# Nanobody variants against a Limimaricola metal-binding protein

The target is a metal-binding protein from Limimaricola, possibly a single domain of it.

Target sequence: MKTIRTLATATVFGFAALPVLAQSMTLHKDPNCGCCTAHAEYLRENGFEVEIRETYDLATVNKEAGVPLGQQGCHTAVVDGYAISGHVPADLIKRFLEEKPEGAIGLTLPGMPMGAPGMGDDPEAQLDVMLIDAEGVSHPYPAE

Starting nanobody, numbered sequentially along the chain: EVQLVESGGGLVQAGGSLRLSCVASGITLSKFINAWYRQPPGNERDWVATINTFATRYADSVKGRFTVSRDNAKNTLYLQMNSLEPEDTATYYCWDLRNGIWGQGTLVTVSS

All structures and binding effects here are computed, and none is measured.

## Phe54 to Tyr, Trp95 to Phe

Changing Phe54 to Tyr in CDR2 and Trp95 to Phe in CDR3 is predicted to weaken binding. Phe54 normally rests against the target's Glu64, Ala65, Val78 and Gly81, while Trp95 lies against Glu135 and hydrogen-bonds to the Ala134 backbone. Tyr adds a hydroxyl and Phe lacks the indole NH, so either could matter, but the variant has no reliable placement.

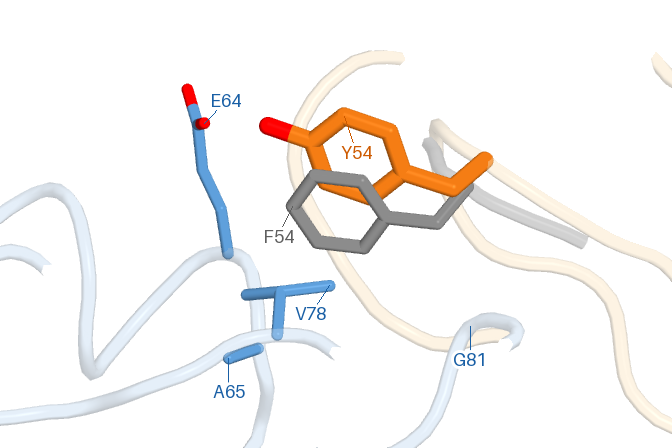
Phe54 to Tyr, overlaid on the earlier pose near target Glu64, Ala65, Val78 and Gly81, with the old side chain gray, the new one orange and the target blue. The close-ups each come from a single predicted structure, whose polar contacts are dashed; some don't hold up in repeat predictions, and the text doesn't count them.

## Leu97 to Val

With Leu97 to Val in CDR3, predicted binding is weaker. Leucine touches the target's Gly66, Glu135 and Gly136. The shorter valine may fit this patch less well, though its position is uncertain.

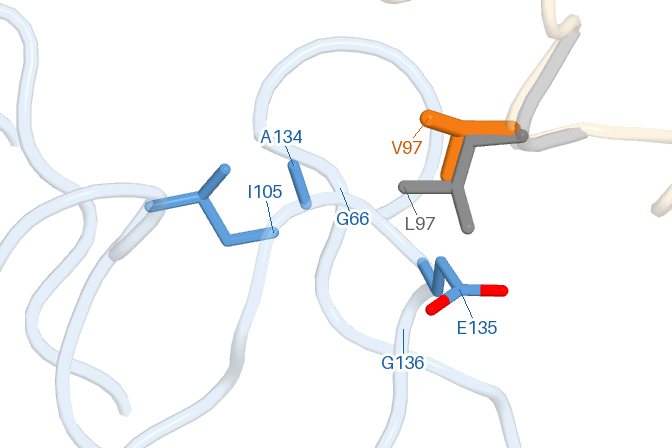
Leu97 to Val, overlaid on the earlier pose near target Gly66, Glu135 and Gly136.

## Arg57 to Trp

The CDR2 variant Arg57 to Trp is expected to be a weaker binder. Arginine hydrogen-bonds to the target's Asp80 backbone and leans on Tyr82. No dependable pose emerges with tryptophan, which probably cannot imitate that long, flexible donor.

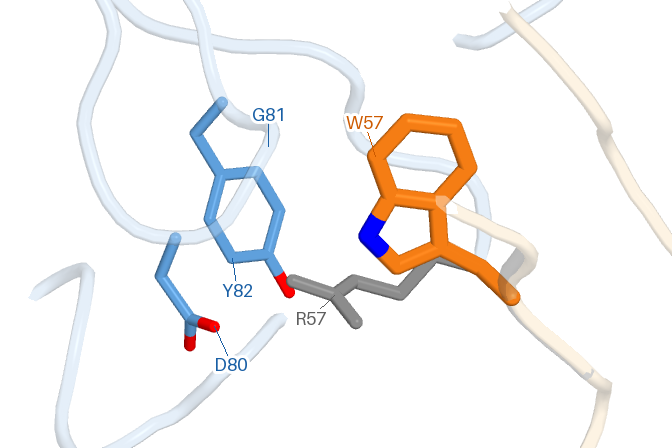
Arg57 to Trp, overlaid on the earlier pose near target Asp80, Gly81 and Tyr82.

## Arg57 to Leu, Trp95 to Gln

Together, Arg57 to Leu and Trp95 to Gln are predicted to be harmful. Leucine's side chain cannot hydrogen-bond to the target's Asp80, and glutamine offers no ring to lay against Glu135. The pose is unresolved, and the two effects cannot be separated.

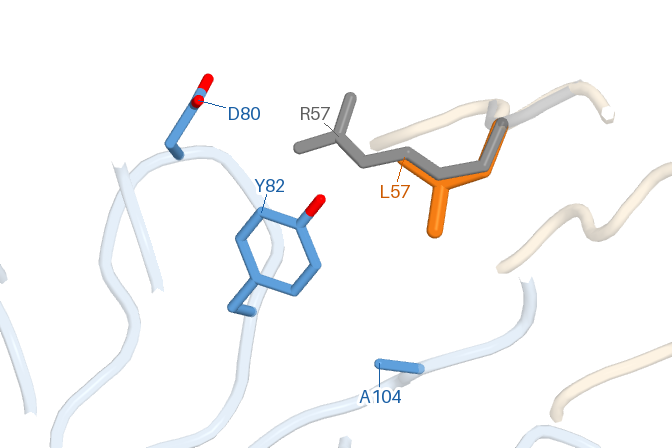
Arg57 to Leu, overlaid on the earlier pose near target Asp80, Tyr82 and Ala104.

## Asn52 to His, Ala59 to Lys, Leu97 to Asn

This variant, with Asn52 to His and Ala59 to Lys in CDR2 plus Leu97 to Asn, is predicted to bind more weakly. Originally, Asn52 only grazes the target's Glu64 and Gly81, and Ala59 grazes Glu102. Making position 97 polar may spoil its packing, but without a trustworthy pose no single change can be blamed.

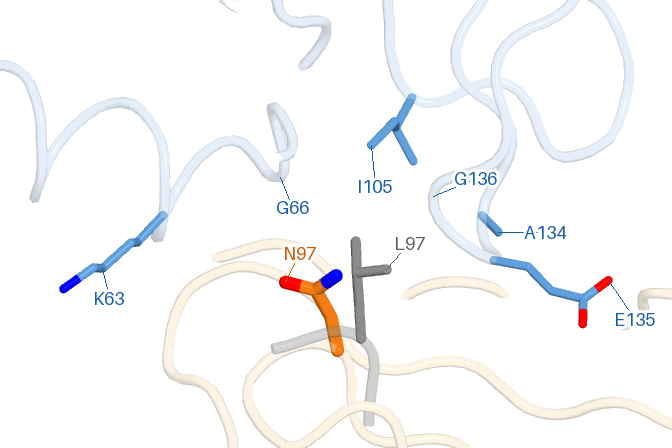
Leu97 to Asn, overlaid on the earlier pose near target Gly66, Glu135 and Gly136.

## Asn52 to His

On its own, Asn52 to His is predicted to weaken binding. The complex cannot be placed with confidence. Although asparagine makes little contact, the space beside the target's Glu64 and Gly81 may not suit a ring.

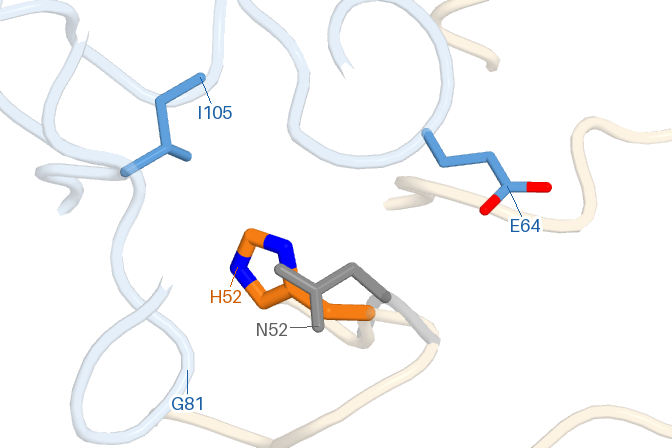
Asn52 to His, overlaid on the earlier pose near target Glu64, Gly81 and Ile105.

## Gly100 to Lys

Gly100 to Lys in CDR3 makes predicted binding much stronger. Neither residue touches the target consistently, so contacts do not explain the gain. Lysine might restrict the loop's flexibility or complement the acidic target from a distance. This variant replaces the starting nanobody as the working design.

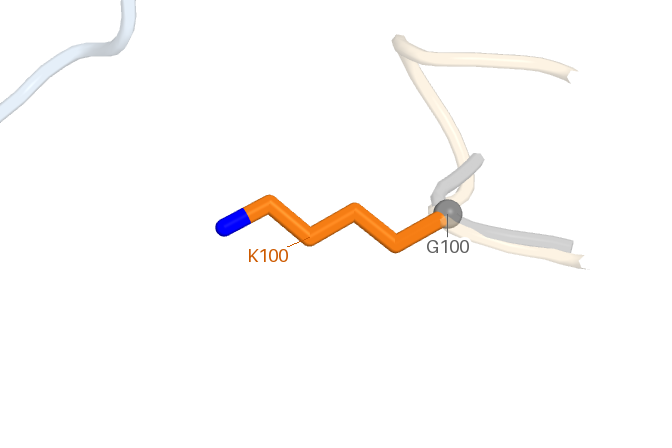
Gly100 to Lys, with no target residue close enough to be drawn.

## Ala59 to Ser, Leu97 to Gly

With Ala59 to Ser and Leu97 to Gly, the nanobody is predicted to bind far more weakly. Serine brushes the target's Glu102 just as alanine does, but glycine gives up all steady contact at position 97. The binder also loses Ile33's packing on Ile105 and Trp95's bond to Ala134. Its Asn52 gains a bond to the Ala65 backbone and Thr53 meets Glu64, apparently without compensating. Removing leucine is the likelier cause, though it is not isolated here.

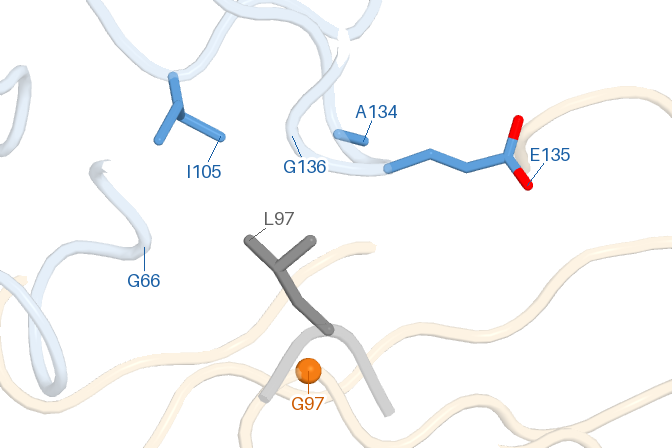
Leu97 to Gly near target Gly66, Ile105, Glu135 and Gly136.

## Leu97 to Ile

Leu97 to Ile is predicted to be very harmful. Isoleucine keeps the target's Glu135 and Gly136 but misses Gly66, and the binder's Lys31 comes away from Glu64. Since the two side chains are isomers, shape seems to matter beyond hydrophobicity.

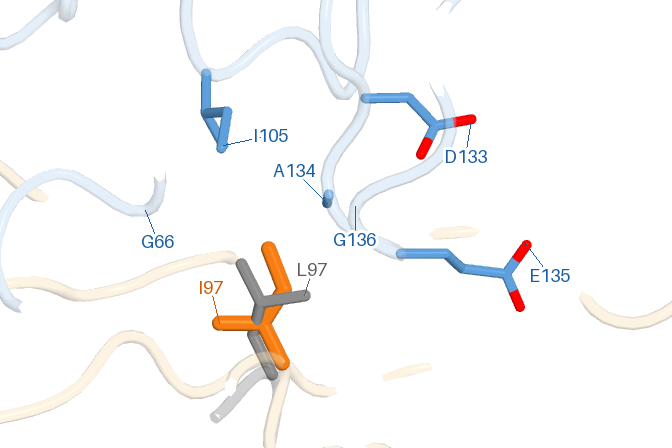
Leu97 to Ile near target Gly66, Glu135 and Gly136.

## Asn52 to Phe, Thr53 to Val, Leu97 to Ile

Predicted binding is far weaker when Asn52 to Phe and Thr53 to Val in CDR2 accompany Leu97 to Ile. The CDR2 changes replace polar groups that skim the target's Glu64 with hydrophobic ones, and no clear pose results. Ile97 alone already carries a large penalty, so their share is unknown.

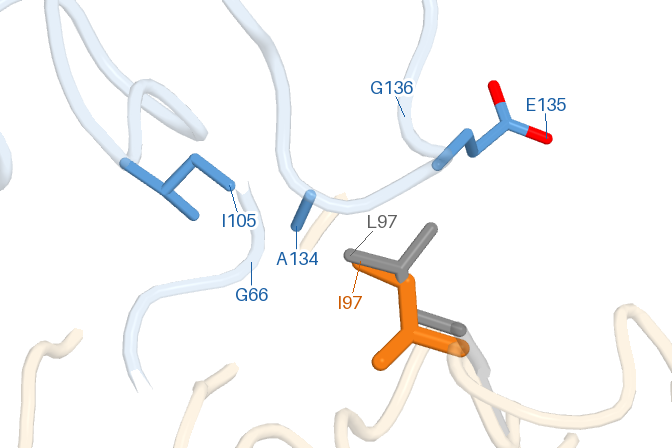
Leu97 to Ile, overlaid on the earlier pose near target Gly66, Glu135 and Gly136.

## Lys31 to Gly, Ile33 to Val, Arg98 to Asn

Combining Lys31 to Gly and Ile33 to Val in CDR1 with Arg98 to Asn in CDR3 is predicted to strengthen binding. Lys31's contact with the target's Glu64 and Ile33's with Gly66 and Ile105 fade to light touches. Arg98 places a positive charge near Lys63 on the target's helix, whereas the neutral Asn98 hydrogen-bonds to that residue's backbone. Trading repulsion for a bond is a plausible explanation, but it is not tested alone. All three changes join the working design.

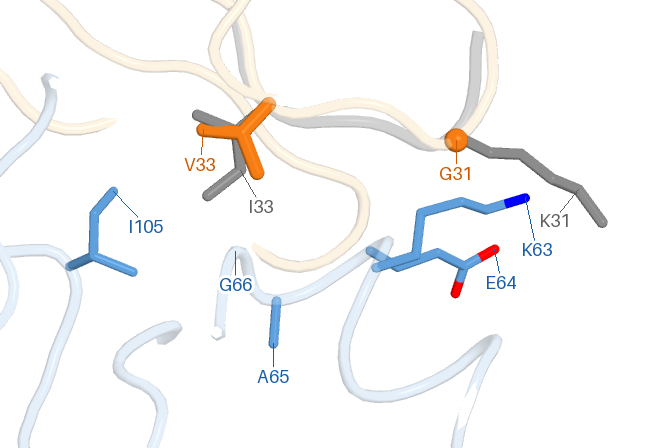
Ile33 to Val and Lys31 to Gly near target Lys63, Glu64, Gly66 and Ile105.

## Leu97 to Ala

Leu97 to Ala gives what is expected to be a weaker binder. In place of leucine's packing, alanine only just reaches the target's Ala134. Bonds from the binder's Asn52 to the Gly81 backbone and from Asn98 to the Lys63 backbone also vanish, suggesting that leucine helps seat the wider interface.

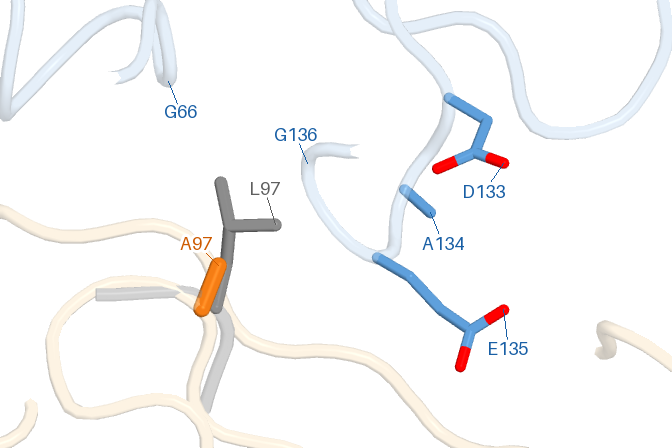
Leu97 to Ala near target Gly66, Ala134, Glu135 and Gly136.

## Gly31 to Lys, Leu97 to Ala

Pairing Gly31 to Lys with Leu97 to Ala is predicted to weaken binding. The restored lysine meets the target's Glu64 again, and the binder's Phe54 gains contact with Gly81. However, Ala97 still makes little contact and the same two hydrogen bonds are missing, so lysine does not appear to make up for leucine.

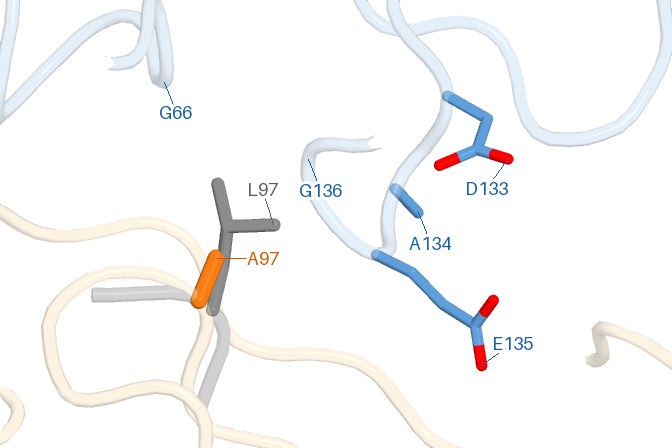
Leu97 to Ala near target Gly66, Asp133, Ala134 and Glu135.

## Leu97 to Pro

The Leu97 to Pro variant is predicted to bind more weakly. Proline's compact ring only skims the target's Ala134, Glu135 and Gly136, and the binder's Asn52 loses its bond to Gly81. New contacts from Val33 to Gly66 and Trp47 to Ala134, plus a Trp95 bond to the Glu135 backbone, seem insufficient to replace leucine's fit.

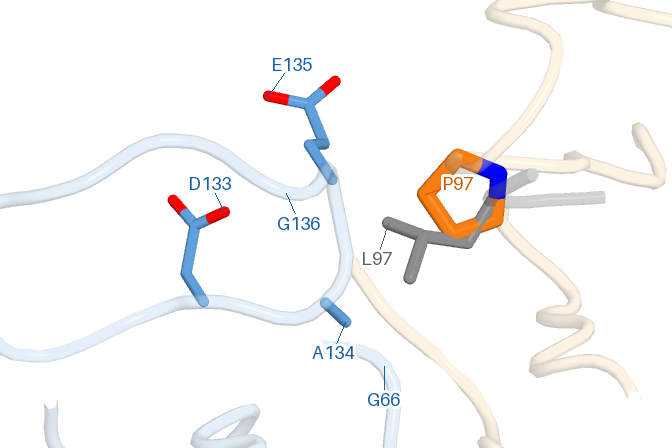
Leu97 to Pro near target Gly66, Ala134, Glu135 and Gly136.

## Leu97 to Tyr

For Leu97 to Tyr, predicted binding is much weaker. Tyrosine hydrogen-bonds to the target's Gly66 backbone and presses against Gly66, Ile105, Ala134, Glu135 and Gly136. Elsewhere, the binder's Tyr37 leaves Glu135, Asp60 loses its bond to Glu102, and Arg57 switches from the Asp80 backbone to that of Ala104. The bulky ring probably earns its local contacts by shifting the rest of the nanobody.

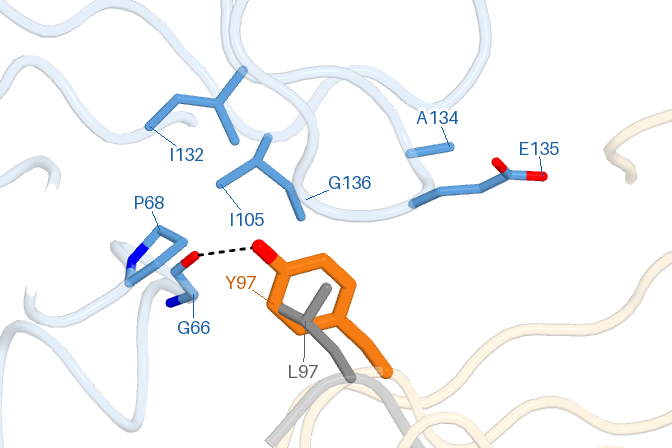
Leu97 to Tyr near target Gly66, Ile105, Ala134, Glu135 and Gly136.

## Thr28 to Ser, Phe32 to Lys

With Thr28 to Ser and Phe32 to Lys in CDR1, the nanobody is predicted to bind more tightly. Position 28 has no steady target contact before or after, and position 32 loses its packing on the target's Lys63. The contacts do not account for the gain, and neither change can be credited alone. Both enter the working design.

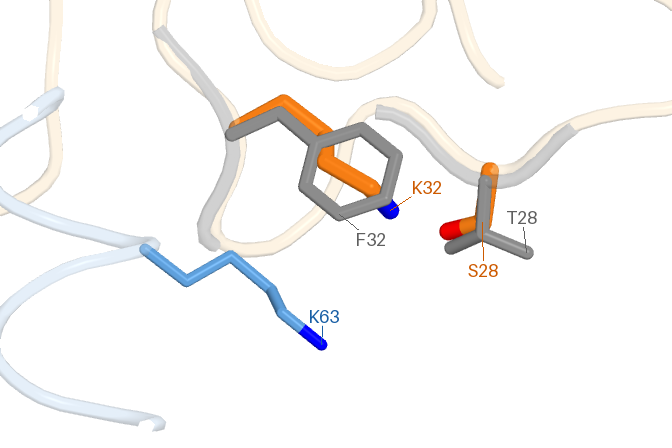
Phe32 to Lys and Thr28 to Ser, with target Lys63.

## The final design and what the target wants

The best design carries Ser28, Gly31, Lys32, Val33, Asn98 and Lys100. It is predicted to bind far more tightly than the start, with a confidently modelled interface.

Final sequence: EVQLVESGGGLVQAGGSLRLSCVASGISLSGKVNAWYRQPPGNERDWVATINTFATRYADSVKGRFTVSRDNAKNTLYLQMNSLEPEDTATYYCWDLNNKIWGQGTLVTVSS

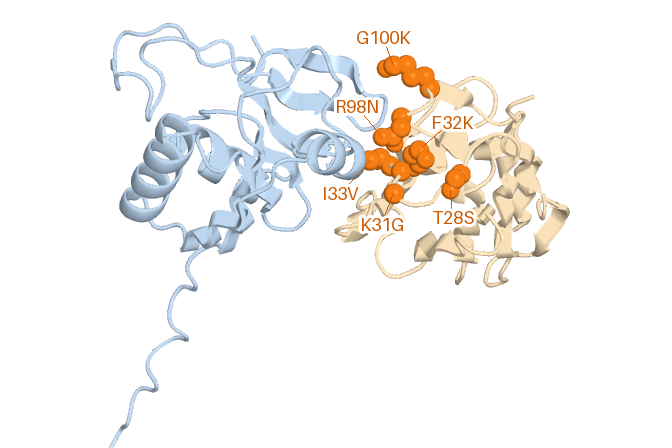
The final complex, with the target pale blue, the binder pale orange and side chains that differ from the start as orange spheres.

The predictions favor leucine at binder position 97, where it ends up against the target's Gly66, Ile105 and Ala134 to Gly136. Every smaller, bulkier or differently branched replacement tried fares worse. Around it, the binder's Tyr37, Trp95 and Trp102 lay aromatic rings against Glu135, with Tyr37 bonding to that residue's backbone and Trp95 to that of Ala134.

In CDR2, the models favor a long donor, Arg57, which bonds to the target's Asp80 backbone and Tyr82. Thr53 rests on Glu64, and Phe54 covers Glu64, Ala65 and Val78. The framework's Trp47 lies against Glu102 and Gly103, and Asp60 bonds to Glu102 through its backbone despite their like charges. Support for keeping Phe54 and Trp95 comes only from combined changes.

Near the target's Lys63, the predictions lean toward a neutral hydrogen-bonding residue such as Asn98, alongside the smaller Gly31 and Val33. They also favor Lys100 and the Ser28 and Lys32 pair, which make no steady contact. They disfavor rings at position 52, losing Arg57, and extra contacts at position 97 that cost hydrogen bonds elsewhere.